# Stepwise substitutions in a minibinder against a bacterial phage-related protein

The target is a phage-related protein from bacteria, or possibly one domain of it: MTQVDKPLAGRRARSRLRRSPSWRGVEAGVLLRRLQRGESLGLPHSRPMPVIGRRCHELRLPDKTKNWRIFYHTADDAVVILEIHEKQTQQTPLAVLRACQRRLKLYLSIN

The starting binder is a 74-residue miniprotein with three helices: MDQDEVIELIKGLLDYQDKILEKNPGNKEIIKKVYRIQNGFFESLGKPSSPEEKVSVIKEFYSKLKKLVSESEE

Co-folded model of the target and the binder:
Amino acid sequence: MTQVDKPLAGRRARSRLRRSPSWRGVEAGVLLRRLQRGESLGLPHSRPMPVIGRRCHELRLPDKTKNWRIFYHTADDAVVILEIHEKQTQQTPLAVLRACQRRLKLYLSIN
Amino acid sequence: MDQDEVIELIKGLLDYQDKILEKNPGNKEIIKKVYRIQNGFFESLGKPSSPEEKVSVIKEFYSKLKKLVSESEE
């Protein structure tokens, strides 16, 4: 409580700068690395997608111009990317879901 | 500056994976190589790096997939 009110511009500015503006690939990589380390991501960044299969999720990227979704499966020692889709409707298109299911099946067939 | 470009390159990676797998149905060794390349790519993408370095990493993994496609055509 006592030190919360002292604005040290240097530290605050550096914290804001670590979120480099307009670089979604960097932010996606950070989130994917956290998943690879076994961390759970929750809403609003990620939600489960059981229609695709077990341990499948939809990742939302922070967005200024386009709404990207990354669909992924969390294996014990890997994060498997199933599909990337620019959201244009409320429902995920059936073609996207089928692509995710197909890629998941292929991955599971070798493990 | 190139966020959409990075995402488009990742989408292209998935397309190359599909082409490789379609040309090699049931070949578990090829399928393992494809996913090994994908896992290595995302591990590298998650490291702290400049946007230019990330584009280079993406290009490197495209090159690995292209080589795998070349080898599968023989």
């Amino acid at each position: 409580m006592t030190q919360v009110d002292k604005p040290l511009a240097g530290r605050r500015a550096r914290s804001r700068l670590r979120r480099s503006p307009s670089w979604r690939g960097v932010e996606a990589g950070v989130l994917l690395r956290r998943l690879q380390r076994g961390e759970s991501l929750g809403l609003p960044h990620s939600r489960p997608m059981p229609v695709i299969g077990r341990r499948c999720h939809e990742l939302r990227l922070p967005d200024k111009t386009k709404n990207w979704r990354i669909f992924y499966h969390t294996a014990d020692d890997a994060v498997v990317i199933l599909e990337i889709h620019e959201k244009q409707t409320q429902q995920t298109p059936l073609a996207v879901l089928r692509a995710c299911q197909r890629r998941l099946k292929l991955y599971l067939s070798i493990n | 500056m190139d966020q959409d470009e990075v995402i488009e390159l990742i989408k292209g990676l998935l397309d190359y994976q599909d082409k490789i797998l379609e040309k090699n149905p049931g070949n578990k060794e090829i399928i393992k190589k494809v996913y090994r390349i994908q896992n290595g790519f995302f591990e590298s993408l998650g490291k702290p790096s400049s946007p230019e370095e990330k584009v280079s990493v993406i290009k490197e993994f495209y090159s690995k997939l292209k080589k795998l496609v070349s080898e599968s055509e023989e």

The site combines target strands, which carry W68, V80, I81 and I84, with a target helix that presents the positively charged R102 and R103 beside the largely nonpolar L106, Y107 and I110. Binder helix 1 runs from the target's K66 loop past I84 to the two arginines. Binder helix 2 returns from target I110 across I81 to L32, while helix 3 makes little contact.

Every structure and outcome here is computed, so all statements about binding are predictions rather than measurements. Each step substitutes one or more binder residues in the parent sequence, meaning the best design so far, and is judged against it.

## Step 1: E29A

Binder E29, on helix 2, has no stable contact with the target. For the E29A variant, we'd expect binding on par with that of the parent sequence, which stays unchanged.

Alanine makes no lasting contact either, so this charge seems to matter little. Elsewhere, binder Y35 loses its hydrogen bond to the backbone of target R103 at no apparent cost.

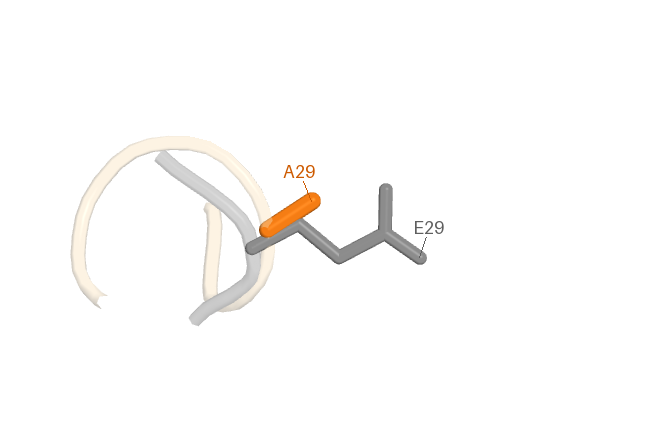
E29A, with the old binder overlaid on the new pose; close-ups show old side chains in gray, new ones in orange and target residues in blue, though none is near enough here. These views use one predicted model apiece and draw its polar contacts as dashes; some don't hold up in repeat predictions, and the text doesn't count them.

## Step 2: K28Y

Binder K28, on helix 2, just grazes target S109 and I110. Checked in silico, K28Y looks like a downgrade, and it is dropped.

The variant cannot be placed reliably on the target, so there are no contacts to explain the result.

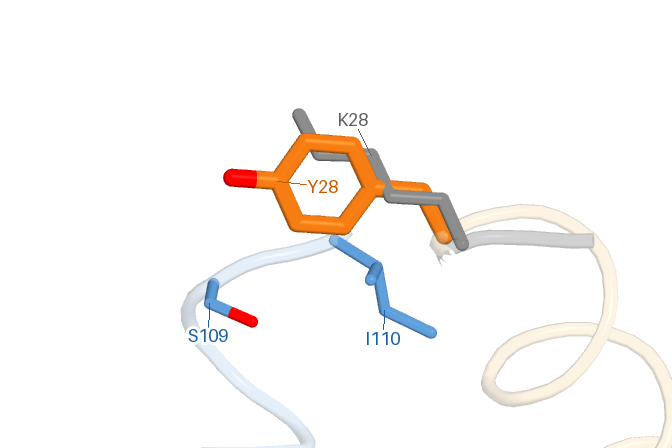
K28Y beside target S109 and I110.

## Step 3: I31E

Binder I31, on helix 2, rests against target I110. The model says I31E leaves the interface about as strong as before, so the parent sequence stands.

Glutamate still meets I110, presumably through its methylene groups. The binder shifts, bringing its V6 onto target V26 but its D4 near the like-charged target D63, and the Y35 hydrogen bond disappears again. Gains and losses may cancel.

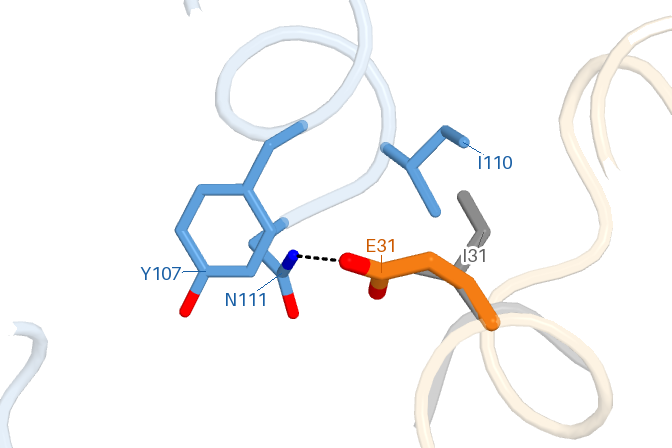
I31E with target Y107, I110 and N111, the old binder overlaid on the new pose.

## Step 4: D4E+Q38H+P51Y

On helix 1, binder D4 touches target K66 and hydrogen-bonds to W68. On helix 2, binder Q38 lies against target I81 and hydrogen-bonds to its backbone, while binder P51 on helix 3 has no steady partner. Relative to the parent sequence, D4E+Q38H+P51Y greatly strengthens the predicted association, and all three substitutions are carried forward.

E4 forms a salt bridge with target K66, plausibly because its extra methylene extends the acid's reach. H38 preserves both interactions with I81, and Y51 makes no consistent contact. Binder I31 also gains target L106, and binder F42 a backbone hydrogen bond with target Q36, while binder L14 leaves I81. No single substitution can take the credit.

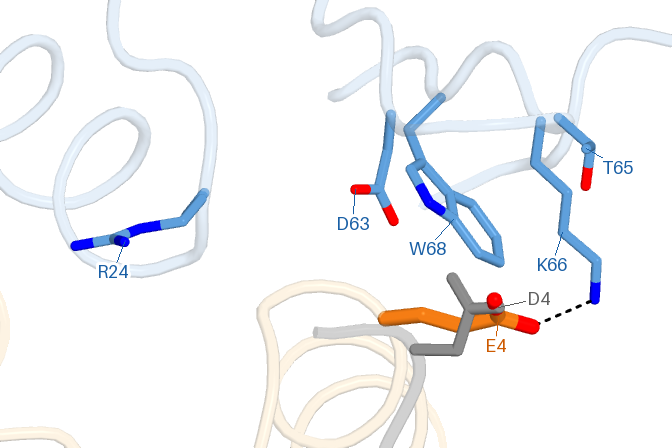
D4E among target R24, D63, T65, K66 and W68.

## Step 5: N39A

Binder N39, on helix 2, sits against A78 in a target strand. Next to the parent sequence, the N39A variant is predicted to bind worse and is set aside.

Alanine hardly reaches A78, and binder F42 loses its contacts with target L32 and Q36. Facing so small a target residue, the binder probably needs the longer side chain to close the gap.

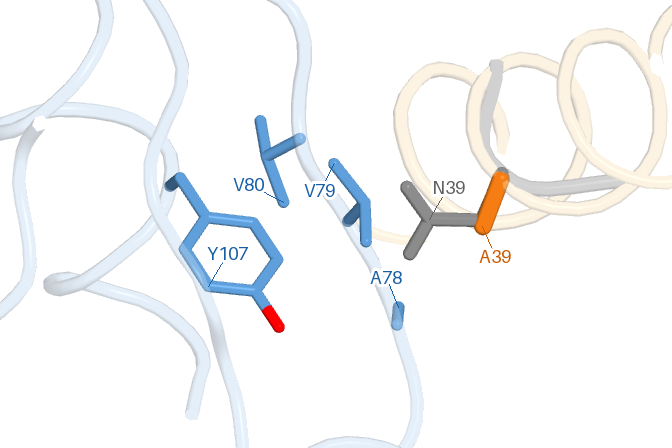
N39A near target A78, V79, V80 and Y107.

## Step 6: L21K+K28R+F42Y

Binder L21, on helix 1, skims target L106. On helix 2, binder K28 touches target I110, and binder F42 contacts target L32, I81 and Q36. For the triple variant, we'd expect binding to be far weaker than the parent sequence's, so it is discarded.

K21 meets L106, R28 adds a hydrogen bond to the backbone of target S109, and Y42 keeps L32 and I81. However, the binder moves, losing the Q36 bond, its D15 salt bridge to target R103 and its Y35 contact with target V80. Polar groups at nonpolar contacts may be responsible, but the three effects cannot be separated.

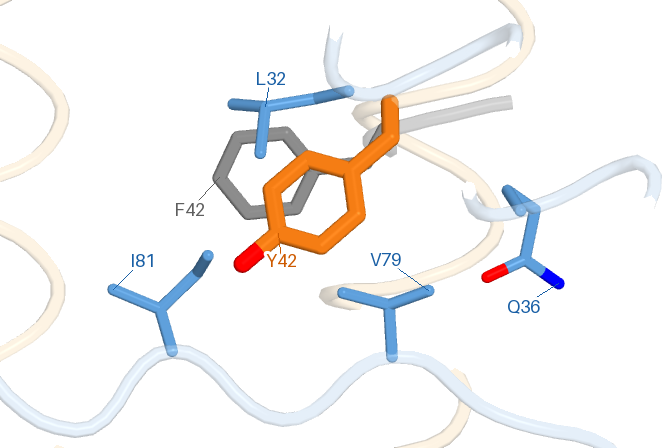
F42Y with target L32, Q36, V79 and I81, the old binder overlaid on the new pose.

## Step 7: E4Y

Binder E4 holds the salt bridge to target K66. Checked in silico, E4Y looks like a poorer binder, and glutamate stays.

Tyrosine lies against target D63 instead, and binder D15 loses its bridge to target R103. A neutral ring seems a weak replacement for an acid beside this lysine-bearing loop.

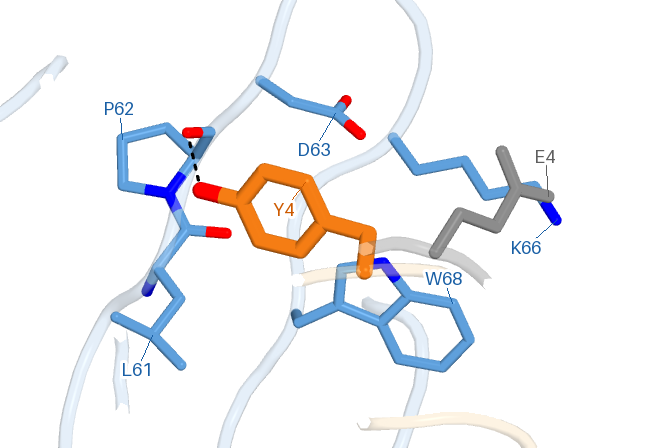
E4Y among target L61, P62, D63, K66 and W68.

## Step 8: Y35F

Binder Y35, on helix 2, nestles among target V80, L106 and Y107 and hydrogen-bonds to the backbone of R103. The model says Y35F strengthens the interface, and the variant becomes the parent sequence.

Phenylalanine keeps the packing without the hydroxyl, whose bond already looks dispensable in steps 1 and 3. Taking a hydroxyl out of water costs energy that a marginal bond may not repay. Binder E4 also trades its K66 salt bridge for contacts with target D63 and K64, so the effect may not be purely local.

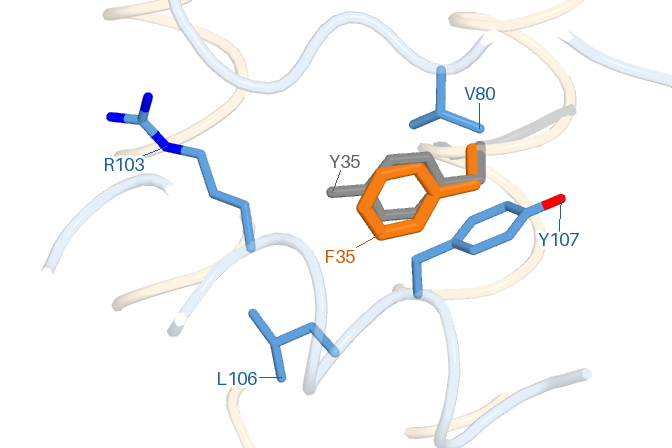
Y35F among target V80, R103, L106 and Y107.

## Step 9: I31M

Binder I31 now touches both target L106 and I110. Relative to the parent sequence, I31M sharply weakens the modelled association and is not kept.

Methionine retains only I110, the pose shifts, and binder E4 swaps its new loop contacts for the K66 bridge. Compact, branched isoleucine probably seats this helix better than a long, flexible chain does.

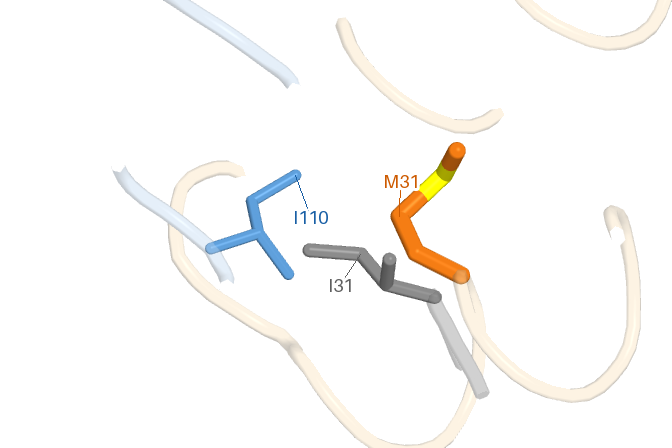
I31M beside target I110, the old binder overlaid on the new pose.

## Step 10: E22L

Binder E22, late in helix 1, forms a salt bridge with target R102. Next to the parent sequence, the E22L variant is predicted to bind better, and it takes over as parent.

Leucine packs against R102, even as binder E8 moves near the like-charged target E86. Arginine offers a hydrocarbon stem as well as a charge, and covering it may be worth more than an exposed ion pair, especially with binder D18 already supplying an acid.

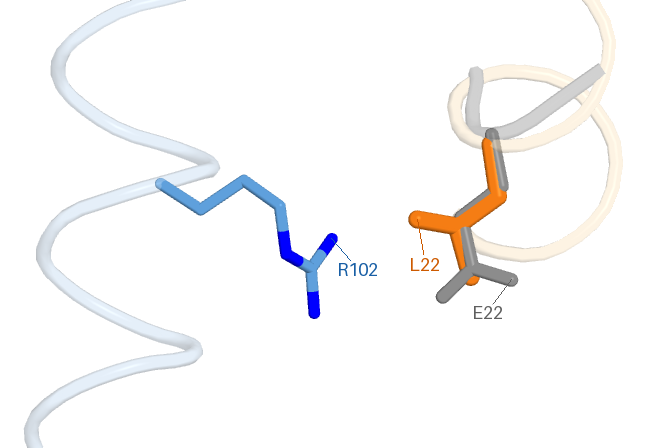
E22L beside target R102.

## Step 11: Q3L+N39A+K47N

Binder Q3, on helix 1, hydrogen-bonds to target D63 and the backbone of A28. Binder N39 touches target A78, and K47, in a binder loop, has no regular partner. For this variant, we'd expect weaker binding than the parent sequence's, so none of the three is kept.

L3 touches A28 and D63, but its side chain cannot hydrogen-bond. A39 only brushes A78, as N47 does target R33. N39A is unfavorable alone in step 5 and could account for the loss.

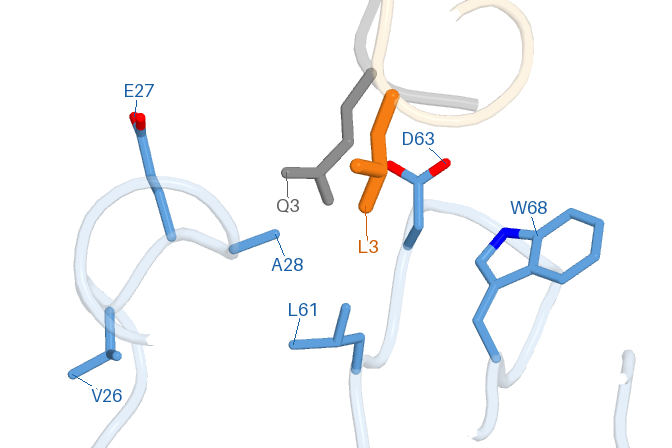
Q3L among target V26, E27, A28, L61, D63 and W68.

## Step 12: K32R

Binder K32, on helix 2, leans on target I110. Checked in silico, K32R looks like a wash, and lysine stays.

Arginine makes the same contact, although binder N39 slips off target A78. Either long, positive side chain apparently offers enough hydrocarbon for I110.

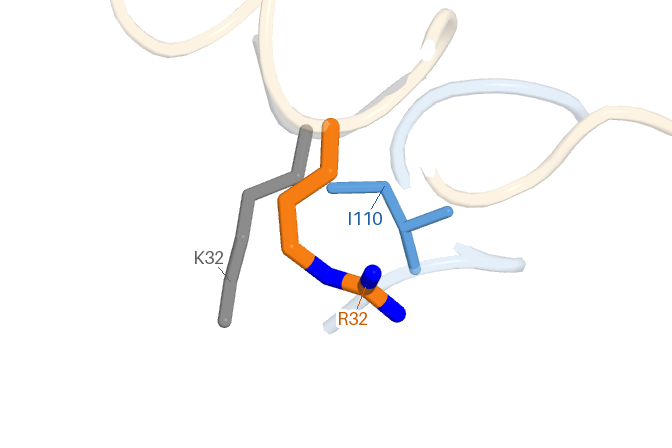
K32R beside target I110.

## Step 13: Q3L+D18E+K32R

Binder D18, on helix 1, forms salt bridges with target R102 and R103. Binder Q3 bonds to target A28 and D63, and binder K32 touches target I110. The model says this combination severely weakens the interface, and it is dropped.

E18 keeps both bridges, but the binder shifts. L3 lies against target D63 and W68 without glutamine's hydrogen bonds, R32 loses I110, and binder D2 loses a salt bridge to target K64. Since K32R alone is neutral, the other two are likelier causes.

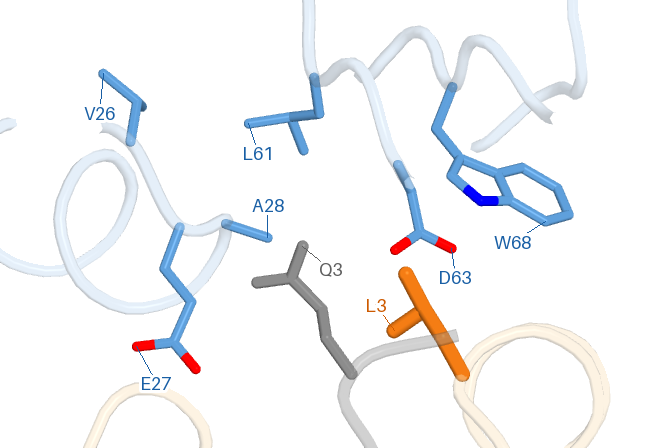
Q3L, as part of this combination, near target A28, L61, D63 and W68.

## Step 14: I31M

This substitution returns on a parent sequence carrying L22, where binder I31 still spans target L106 and I110. Relative to that parent, I31M greatly weakens the computed association and is again discarded.

Once more the L106 contact goes and the pose moves, this time breaking the bonds from binder D2 and Q3 to target K64 and D63. The repeat suggests that shape matters here beyond hydrophobicity.

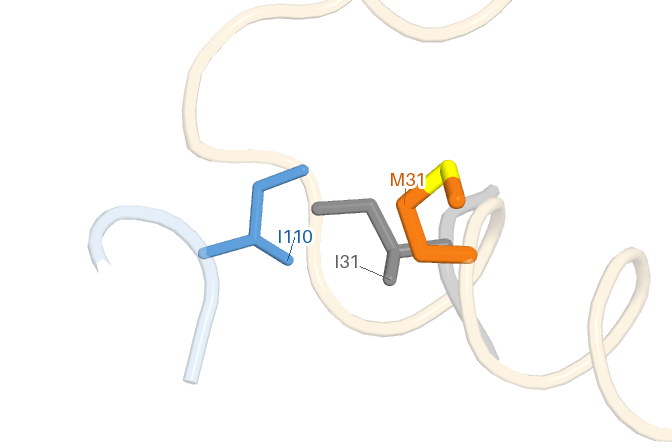
I31M next to target I110, with the old binder superimposed on the new pose.

## Step 15: I7A

Binder I7, on helix 1, fits against target W68 and I84. Next to the parent sequence, the I7A variant is predicted to bind far worse, so isoleucine remains.

Alanine reaches only W68. The binder shifts, and its D2 and Q3 lose bonds to target K64 and A28. Isoleucine's bulk probably anchors this end of the helix on the strands.

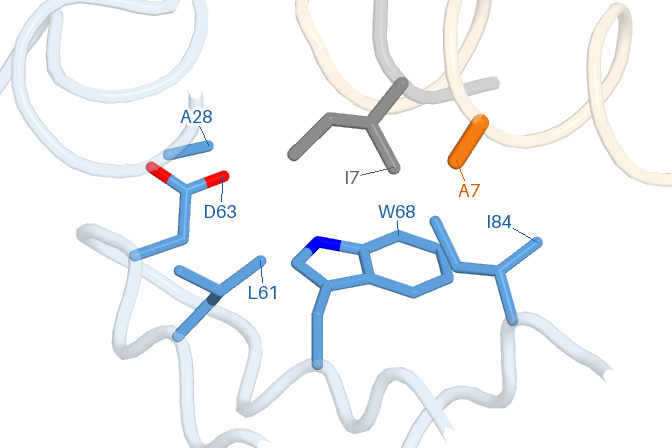
I7A among target A28, L61, D63, W68 and I84.

## Step 16: D18E

Binder D18, paired with target R102 and R103, now changes alone. Checked in silico, D18E looks like a major downgrade and is not retained.

Glutamate keeps the same contacts, so these do not explain the loss. Farther away, binder E4 lets go of target D63 and K64 and regains the K66 bridge. The extra methylene may fit the arginines less comfortably, and this substitution could suffice to explain step 13.

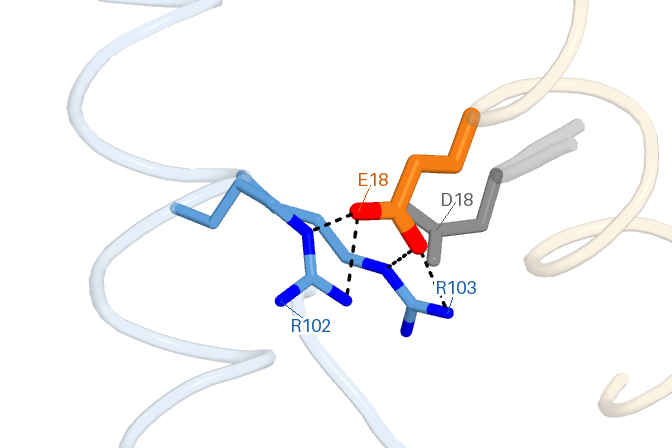
D18E facing target R102 and R103.

## Step 17: L21A+E43S+P48M

Binder L21 now rests on target L106. Binder E43 on helix 2 and P48 in the following loop only graze target Q36 and R33, respectively. A computational check of this trio suggests a much poorer binder, and the parent sequence stands.

A21 still touches L106, S43 stays marginal and M48 finds no stable partner. Binder D2 and Q3 lose their bonds to target K64 and D63. Thinner coverage of L106 or a loop loosened by losing proline could contribute, but neither is isolated.

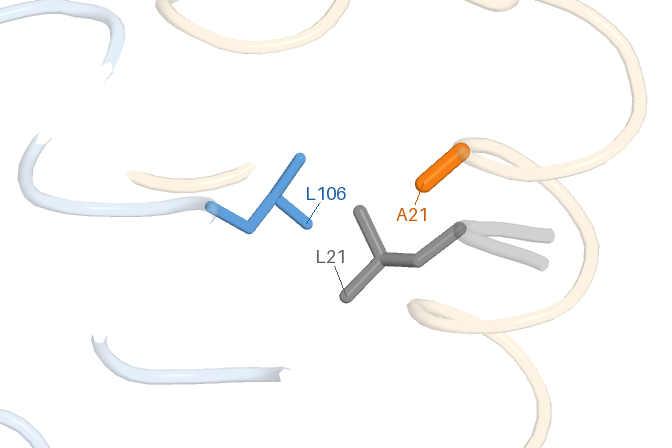
L21A beside target L106.

## Step 18: L21F

Here an aromatic ring replaces the binder leucine that touches target L106. The model says L21F weakens the interface substantially, so leucine stays.

Phenylalanine still contacts L106, but the pose changes and binder D2 and Q3 again lose their bonds to the target loop. The larger, stiffer side chain may fit only by displacing helix 1.

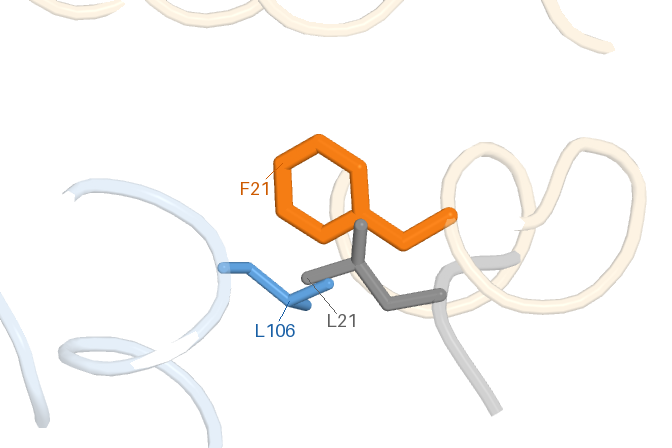
L21F beside target L106.

## Step 19: N39A

Binder N39, still against target A78, changes alone in a parent sequence that now carries F35 and L22. Relative to that parent, N39A greatly weakens the predicted association and is rejected.

Alanine has no steady target contact, and no other contacts change, which points to the packing on A78. The contacts do not explain why the penalty exceeds those in steps 5 and 11.

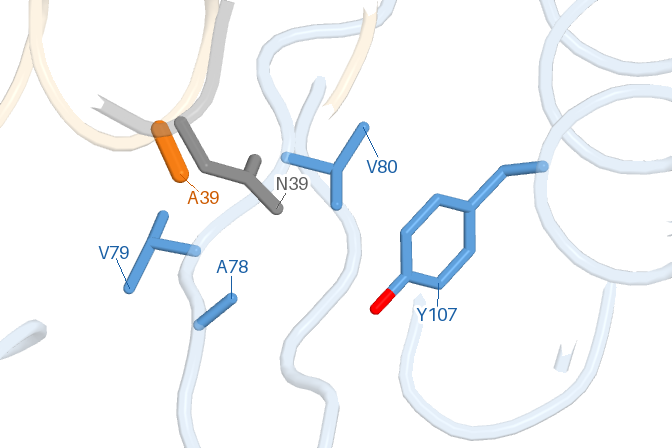
N39A with target A78, V79, V80 and Y107.

## What this target wants from a binder

The best design carries D4E+E22L+Y35F+Q38H+P51Y. It has a confidently modelled interface and is predicted to bind far better than the starting binder.

Its sequence is: MDQEEVIELIKGLLDYQDKILLKNPGNKEIIKKVFRIHNGFFESLGKPSSYEEKVSVIKEFYSKLKKLVSESEE

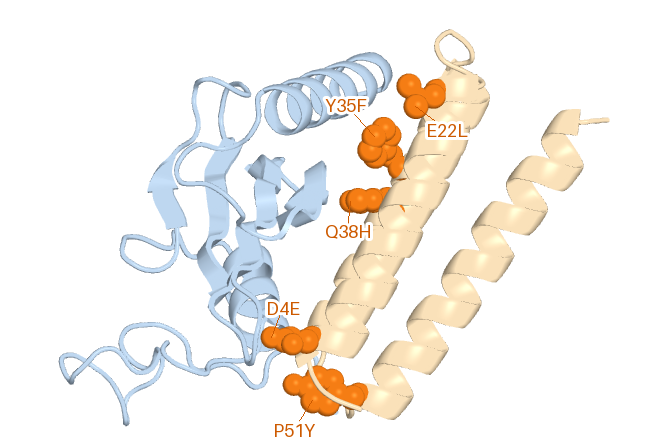
The final complex, with the target in pale blue, the binder in pale orange and side chains that differ from the start as orange spheres.

The predictions favor closely fitted nonpolar side chains along two binder helices. Isoleucine suits position 7, against target W68 and I84, and position 31, against L106 and I110, although the starting design tolerates glutamate at 31. Phenylalanine is preferred to tyrosine at 35, among target V80, L106 and Y107. Leucines at 21 and 22 cover target L106 and R102, and binder F42 covers target L32 and I81.

Among polar residues, the predictions favor aspartate at 18 for the target's arginine pair, asparagine at 39 against target A78, and glutamate over tyrosine at 4 beside the K66 loop. Binder Q3, H38 and Y51 hydrogen-bond to target D63, I81 and E27, respectively, in the best design, though none is tested alone.

The changes to avoid, by these predictions, are trimming positions 7 or 39 to alanine, placing tyrosine at 28, and making the seemingly conservative swaps D18E, L21F and I31M. Position 29 tolerates alanine and position 32 arginine, but at the main contacts this target appears to select for side-chain length and shape as much as for chemical class.